# Designing a minibinder for a fibronectin type III domain-containing protein

The target is a fibronectin type III domain-containing protein from Bacillus subtilis.

Target sequence: MTGTTYVLPTAGATHYSVRVSAVNEVGESPKSQPVEFTAPPDAPQNLQYHDLTSKSVKLTWDVVEGAQKYYIYRYSIKIVETTELTWSTTYLQPGKAYNFYVTAVGEGGESKQSNWIYFTAPAEEPQT

Starting binder sequence: QFFPVKATIELRPAKDPKEVHVAALFPGLPVKDADGILEFNGKIVADEPKDIFQTQDGIMVAAFTLKKDPKLKPENFTLKFTEESAKKLGLL

Computed backbone of the complex, before any changes:
């Protein structure tokens, strides 16, 4: 039956065992072999930026249950994998706009995107 | 003068659903900034990158933002840099 599809709602990083059967006038068929899988983690929450200067920034986000690592995306391109809850760079350009989001990666795969953050690096600071 | 460079073009989602990020991925040396343009079907559609960065795997990215348009196809974009920028990037 190519037209039969069910989208199972899942909780993040949770293991599932799923079987199906067909039902007709005679009764229910034997259940199928179970399909086993683990859902991806939930999306990271509370992505924030801190300590923004004309050339640097620090990002933080909340831990995600079942995450083994996190991916950081800059302009929707993965730039780094990390097991930490923070990331920093000193390679911003003054006056340029940036965007980031983060995903969590676990046994079940990659989560959906966190909240996005946007910021503009301030103008170059006076020389000291 | 802007010179074409070999790059893989990816269209990536932007938060604003009316926009798209155009990422040009190319081998190169890490730089913080470079003088580059993006052409679509031979016309300049962006006169500077929004961002230039290197991924953890060492791939350089020049990122641009355009209005979403179903006519946009990756194969019709060309990334170009000035000769000076191409030298800094190790493309010459």
């Amino acid at each position: 039956m190519t037209g039969t599809t069910y989208v199972l709602p899942t909780a993040g990083a949770t293991h599932y065992s799923v079987r199906v059967s067909a039902v007709n006038e005679v009764g229910e068929s034997p259940k199928s072999q179970p399909v086993e899988f683990t859902a991806p983690p939930d999306a990271p929450q509370n992505l924030q930026y801190h300590d923004l200067t004309s050339k640097s920034v620090k990002l933080t986000w909340d831990v995600v249950e079942g995450a083994q690592k996190y991916y950081i995306y800059r302009y929707s391109i993965k730039i780094v994998e990390t097991t930490e809850l923070t990331w920093s760079t000193t390679y911003l350009q003054p006056g340029k706009a940036y965007n980031f989001y983060v995903t969590a990666v676990g046994e079940g795969g990659e989560s959906k995107q966190s909240n996005w953050i946007y910021f503009t690096a301030p103008a170059e600071e006076p020389q000291t | 003068q802007f010179f074409p460079v070999k790059a893989t073009i990816e269209l990536r989602p932007a938060k604003d659903p009316k926009e798209v990020h155009v990422a040009a991925l190319f081998p190169g040396l890490p730089v913080k900034d470079a003088d580059g343009i993006l052409e679509f079907n031979g016309k300049i559609v962006a006169d500077e990158p929004k961002d230039i960065f290197q991924t953890q795997d060492g791939i350089m990215v020049a990122a641009f933002t355009l209005k979403k348009d179903p006519k946009l196809k990756p194969e019709n974009f060309t990334l170009k840099f000035t000769e000076e920028s191409a030298k800094k990037l190790g493309l010459l």

All structures and effects described here come from a predictive model, and real binding may differ.

## The binder's third strand

What happens when I37R puts a charged side chain on the binder's third strand?

Prediction: Binding is about unchanged, so the starting design remains the parent, the design that each variant is built from and compared with. Neither Ile37 nor Arg37 makes lasting contact with the target, which probably explains the indifference.

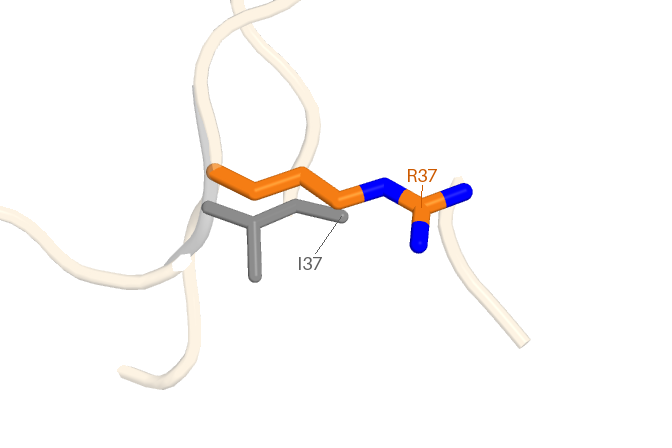
Mutation I37R is shown with no target residue close enough to draw; close-ups colour the old side chain gray, the new one orange and target residues blue. Only one of the repeated predictions is pictured each time, with dashes for its possible hydrogen bonds; only those that persist from model to model count as bonds in the text.

## The fifth strand and nearby loops

What does reversing a charge on the fifth strand with D51K do?

Prediction: The variant is expected to be a much weaker binder. In the parent, Asp51 forms a salt bridge with target Arg74 and rests against target Tyr75 and Tyr98. With lysine, the model cannot place the binder reliably. A likely reason is that an attraction to Arg74 becomes a repulsion.

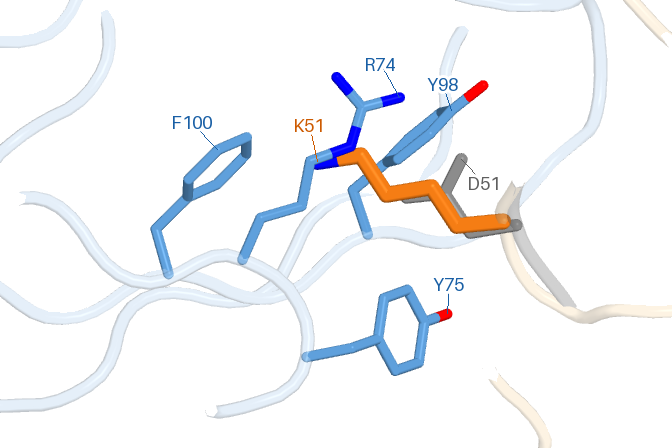
Mutation D51K is laid onto the parent's pose beside target Arg74, Tyr75, Tyr98 and Phe100.

How does E48H, in the loop just before that strand, fare?

Prediction: It comes out behind the parent. Neither Glu48 nor His48 holds on to the target, so direct contacts do not explain the loss.

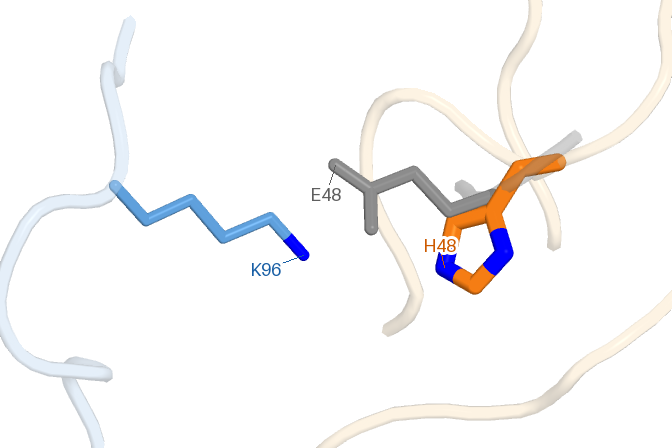
Mutation E48H is shown near target Lys96.

What if E48G removes that side chain altogether?

Prediction: Predicted binding is much weaker. Gly48 makes no lasting contact either, but binder Asp51 leaves target Tyr98 and gains a salt bridge with target Lys96, while binder Pro13 settles against target Ser76. Glycine may make the loop too flexible, a cost these new contacts would not reveal.

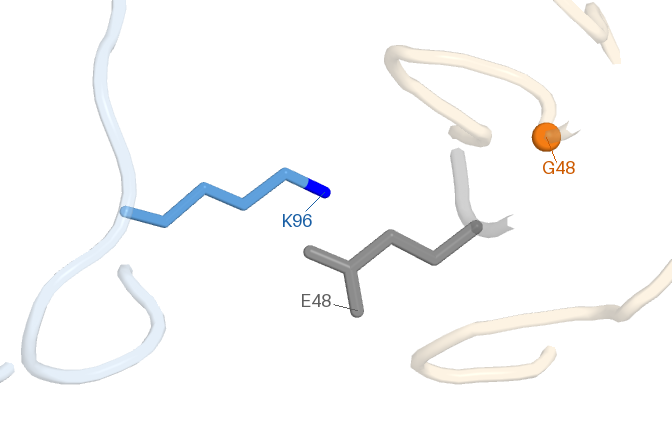
Mutation E48G is shown near target Lys96.

And how does the hydrophobic option, E48L, compare?

Prediction: This variant is expected to be a weaker binder. Leu48 stays clear of the target, while binder Lys50 loses touch with target Tyr75 and binder Asp51 with target Tyr98. All three replacements remove a negative charge, so Glu48 may help through longer-range attraction, perhaps to target Lys96, or by supporting the loop's shape. It stays.

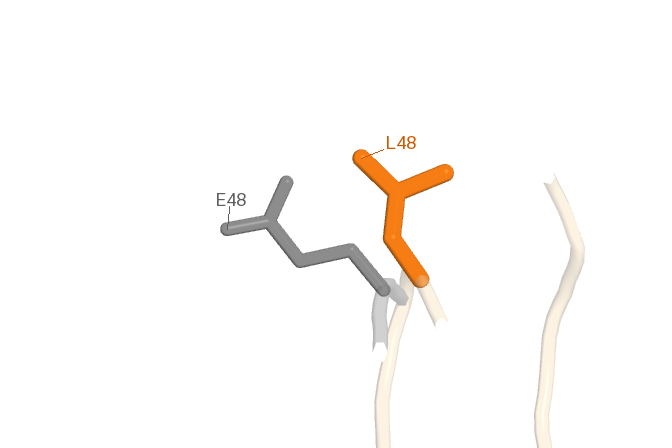
Mutation E48L is shown with the old binder laid onto the new pose and no target residue close enough to draw.

What follows from K50E, a charge reversal on the fifth strand?

Prediction: The variant comes out ahead and becomes the parent. Lys50 only lay against target Tyr75, whereas Glu50 also hydrogen-bonds to it. Binder Asp51 gains a salt bridge with target Lys96 while leaving Tyr75 and Tyr98, and binder Phe53 leaves target Ile77. Removing a positive charge plausibly suits a surface that carries Arg74 and Lys96.

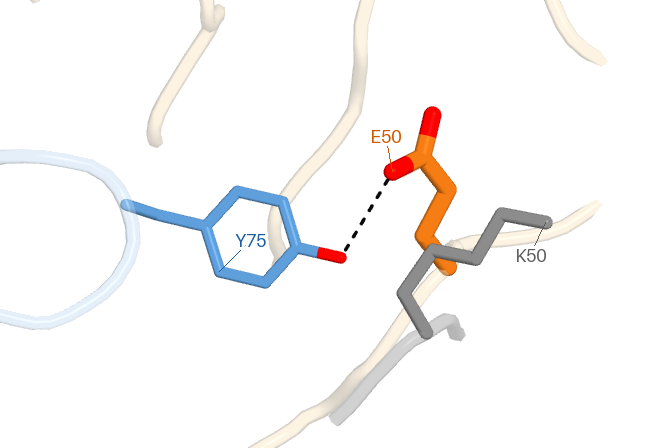
Mutation K50E is shown beside target Tyr75.

Does K32N, in another binder loop, make a difference?

Prediction: Binding hardly changes, and the parent is kept. Lys32 and Asn32 both merely graze target Gln93, suggesting that little depends on this contact.

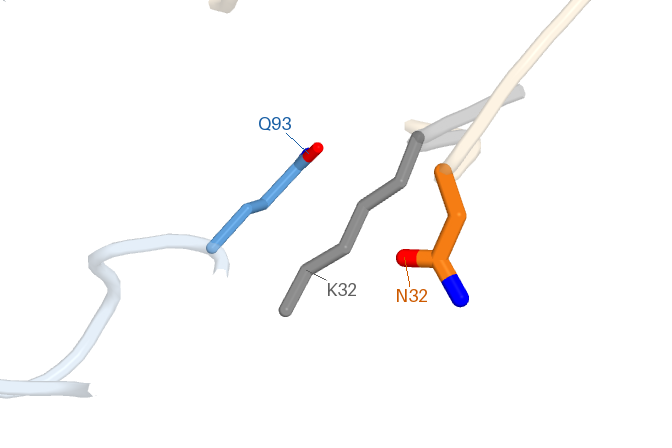
Mutation K32N is shown beside target Gln93.

What is the effect of shortening the new glutamate with E50A?

Prediction: Predicted binding is weaker. Ala50 still touches target Tyr75, but its methyl group cannot form a hydrogen bond and offers little surface. New contacts from binder Pro13 to target Ser76 and from binder Asp51 to Tyr75 apparently do not compensate.

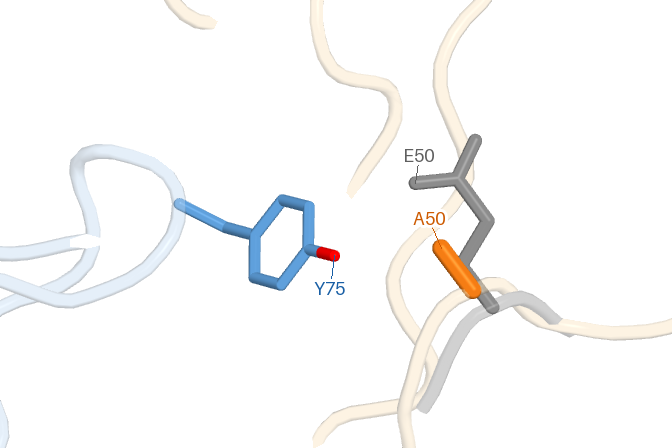
Mutation E50A is shown beside target Tyr75.

How does a long, basic side chain do there, in E50R?

Prediction: It falls far behind the parent. Arg50 leans on target Tyr75 without the hydrogen bond, and binder Asp51 loses its salt bridge with target Lys96. Asp51 returns to Tyr75 and Tyr98, and binder Phe53 to target Ile77, much as with Lys50. Together, lysine and arginine suggest that positive charge is unwelcome here.

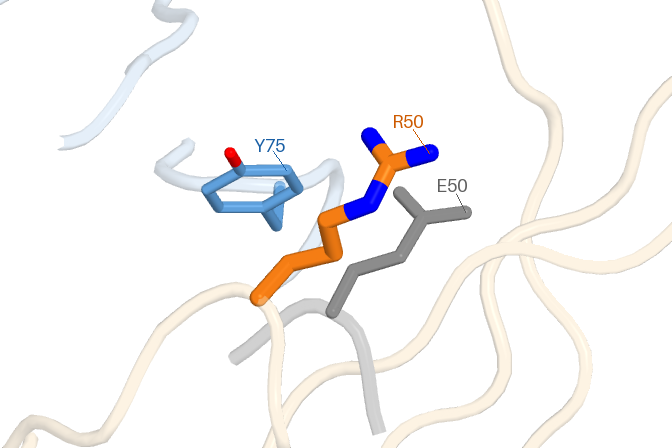
Mutation E50R is shown beside target Tyr75.

Further along the strand, what comes of trading a ring for a branched side chain with F53L?

Prediction: The variant is expected to be a much weaker binder. Phe53 lies against target Arg74, Tyr75 and Ile79, but Leu53 reaches only Ile77. Binder Pro13 gains contact with target Ser76. Leucine is hydrophobic too, so the loss probably reflects the need for a broad, flat side chain.

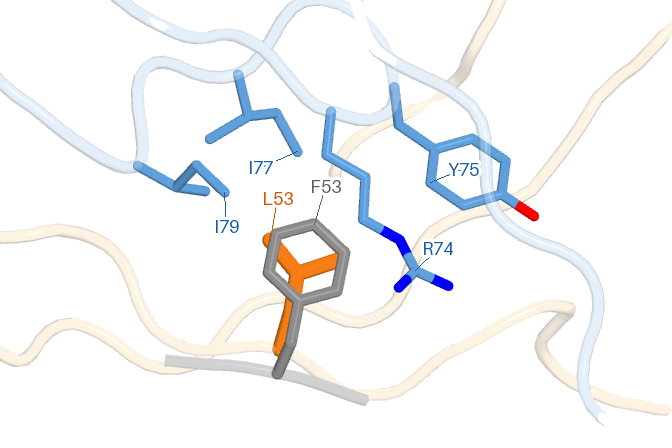
Mutation F53L is shown among target Arg74, Tyr75, Ile77 and Ile79.

## The second and sixth strands

What does exchanging one ring for another with H21F do on the second strand?

Prediction: Predicted binding is stronger, and H21F joins K50E in the parent. His21 touched target Tyr75; Phe21 keeps that contact and also reaches target Trp116. A larger, less polar ring probably fits these aromatic neighbours better and is easier to bury.

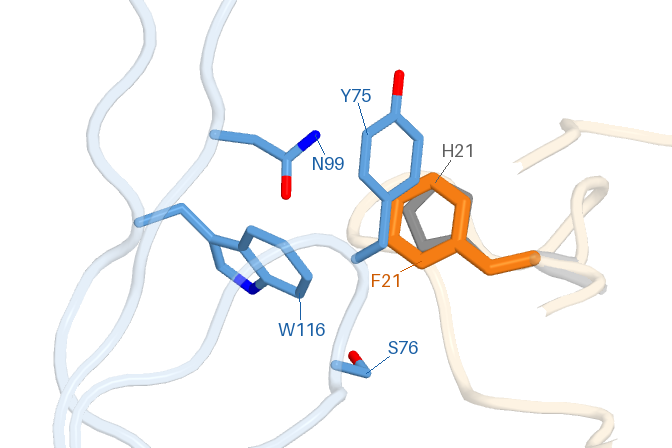
Mutation H21F is shown among target Tyr75, Ser76, Asn99 and Trp116.

How does A23R, on the same strand, turn out?

Prediction: It comes out far behind. Ala23 sits against target Ile77, and with arginine the model finds no dependable binding arrangement. A long, charged side chain probably has neither room nor a suitable partner at this hydrophobic spot.

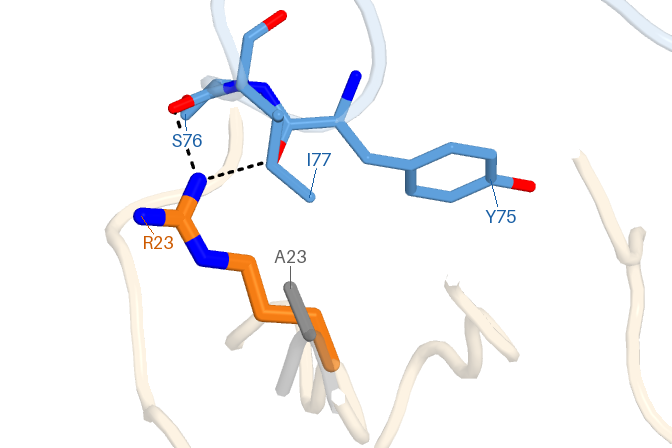
Mutation A23R is shown near target Tyr75, Ser76 and Ile77.

What about the same exchange on the sixth strand, A63R?

Prediction: Predicted binding is much weaker. Ala63 nestles against target Tyr75, while the arginine variant's placement is too uncertain to read contacts from. The small alanine likely leaves space that the tyrosine ring needs.

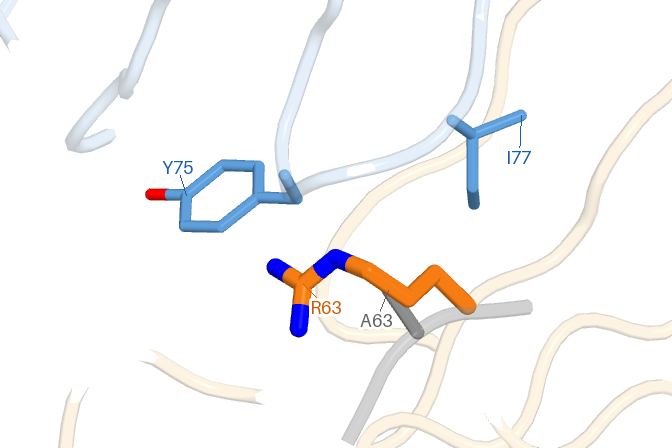
Mutation A63R is shown near target Tyr75 and Ile77.

## Back on the fifth strand

What happens when F53Y adds a hydroxyl to the ring?

Prediction: The variant is expected to be a weaker binder. Tyr53 keeps the contacts with target Arg74, Tyr75 and Ile79, and even adds a hydrogen bond to the Arg74 backbone. The contacts alone do not explain the result, though stripping water from the hydroxyl may cost more than the bond returns.

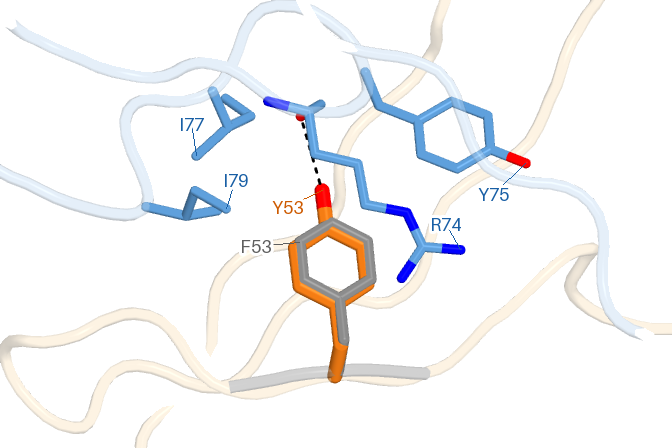
Mutation F53Y is shown among target Arg74, Tyr75, Ile77 and Ile79.

And how does a smaller ring, F53H, perform?

Prediction: It comes out behind the parent. His53 touches target Arg74 and Ile79 but loses Tyr75, which binder Asp51 now meets. A backbone hydrogen bond that binder Glu50 makes to target Lys96 in this parent also disappears. Comparing all the replacements suggests that position 53 favors a ring that is both large and nonpolar.

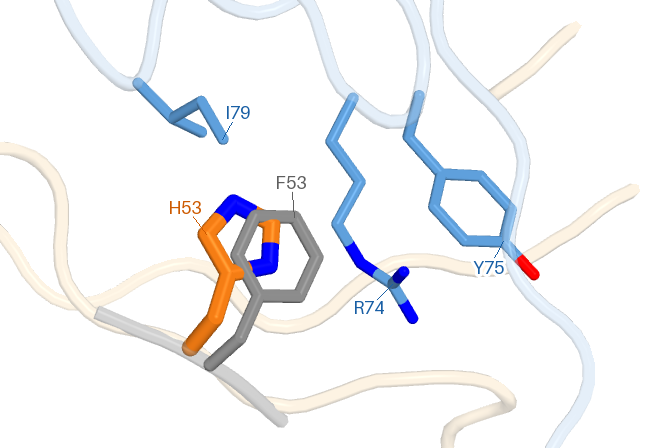
Mutation F53H is shown among target Arg74, Tyr75 and Ile79.

## Around the rim of the interface

What does K15D, a charge reversal in the loop after the first strand, bring?

Prediction: The variant is about level with the parent and is not carried forward. Lys15 rests against target Trp116 and Tyr118; Asp15 does so too and hydrogen-bonds to both. These bonds may simply replace ones made with water, giving no net gain.

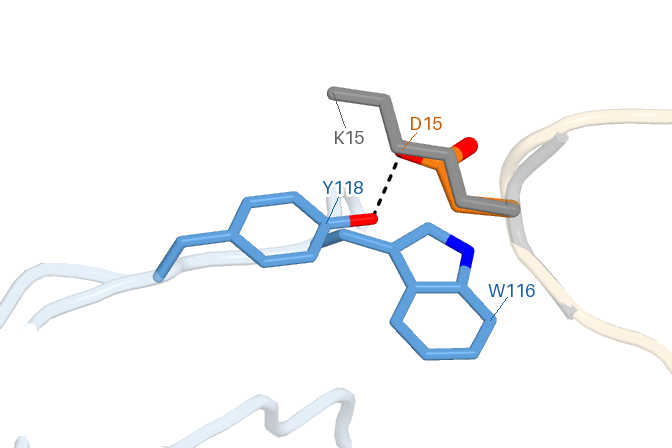
Mutation K15D is shown beside target Trp116 and Tyr118.

How does an aromatic side chain fare in the loop after the fifth strand, with Q56F?

Prediction: Predicted binding is much weaker. Gln56 pairs backbone to backbone with target Ile79, touches Val80 and hydrogen-bonds to the backbone of Glu81. With phenylalanine, the model no longer settles on a trustworthy complex. The ring lacks glutamine's hydrogen-bonding amide, and its bulk may disturb pairing with this target strand.

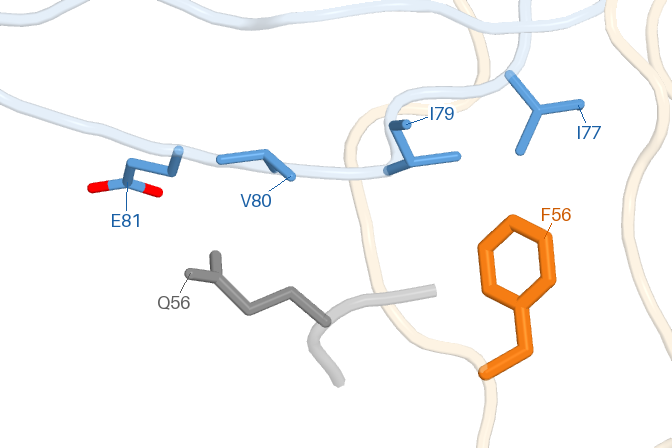
Mutation Q56F is laid onto the parent's pose beside target Ile77, Ile79, Val80 and Glu81.

What is the result of R12Y on the first strand?

Prediction: The variant falls far behind. Tyr12 keeps contact with target Ser76 and Ile77 but loses the hydrogen bond that Arg12 makes to the Ser76 backbone. Arginine's flexible reach and hydrogen-bond donors probably serve this site in a way that a rigid ring cannot.

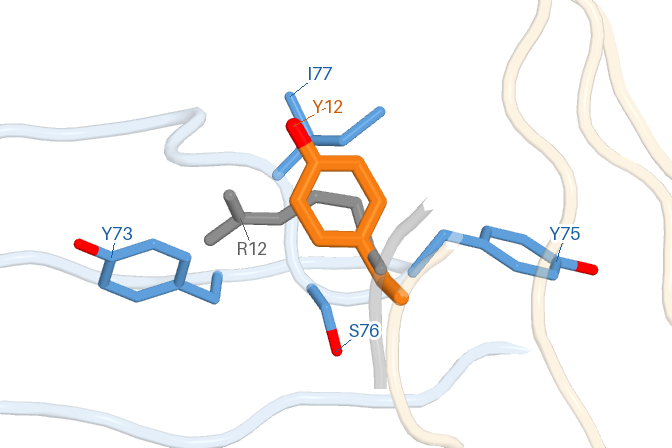
Mutation R12Y is shown near target Tyr73, Tyr75, Ser76 and Ile77.

## Beside target Tyr75

What does a long, uncharged side chain do on the fifth strand, in E50M?

Prediction: Binding is about the same, so the parent stays. Met50 keeps the backbone hydrogen bond to target Lys96 but gives up Glu50's contact and hydrogen bond with target Tyr75. Binder Asp51 takes over both, while lying less closely against target Arg74 and Lys96. Negative charge at position 50 thus seems dispensable, perhaps when a neighbour can satisfy the tyrosine.

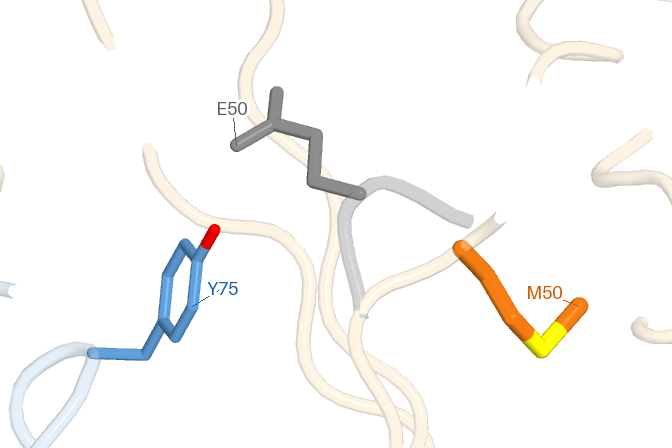
Mutation E50M is shown beside target Tyr75.

## The whole interface

The best design overall is K50E+H21F. It comes out far ahead of the starting design in the prediction, and its interface is modelled with confidence.

Final binder sequence: QFFPVKATIELRPAKDPKEVFVAALFPGLPVKDADGILEFNGKIVADEPEDIFQTQDGIMVAAFTLKKDPKLKPENFTLKFTEESAKKLGLL

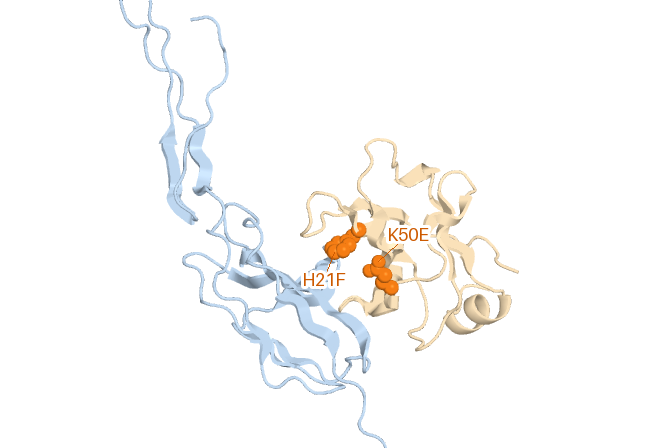
The final complex shows the target in pale blue, the binder in pale orange and the side chains changed by K50E+H21F as orange spheres.

The predictions favor a binder that fits closely around the target's stretch from Arg74 to Glu81. Nonpolar side chains carry the centre: Phe53 across target Arg74, Tyr75 and Ile79, and Phe21 against target Tyr75 and Trp116. Small binder residues complete the fit, with Ala23 against target Ile77 and Ala63 against target Tyr75.

Around this centre, the predictions favor binder Asp51 paired with target Arg74, binder Arg12 bonded to the target's Ser76 backbone, and binder Gln56 along the target's Ile79 to Glu81. Position 50 does best with glutamate or methionine, and Glu48 is worth keeping despite making no lasting contact. Binder positions 15, 32 and 37 tolerate the mutations tried.

The model disfavors positive charge at binder positions 50 and 51, alanine at 50, arginine at 23 or 63, aromatic replacements at 12 or 56, and smaller or more polar side chains at 53. An added hydrogen bond alone is no guarantee of stronger predicted binding.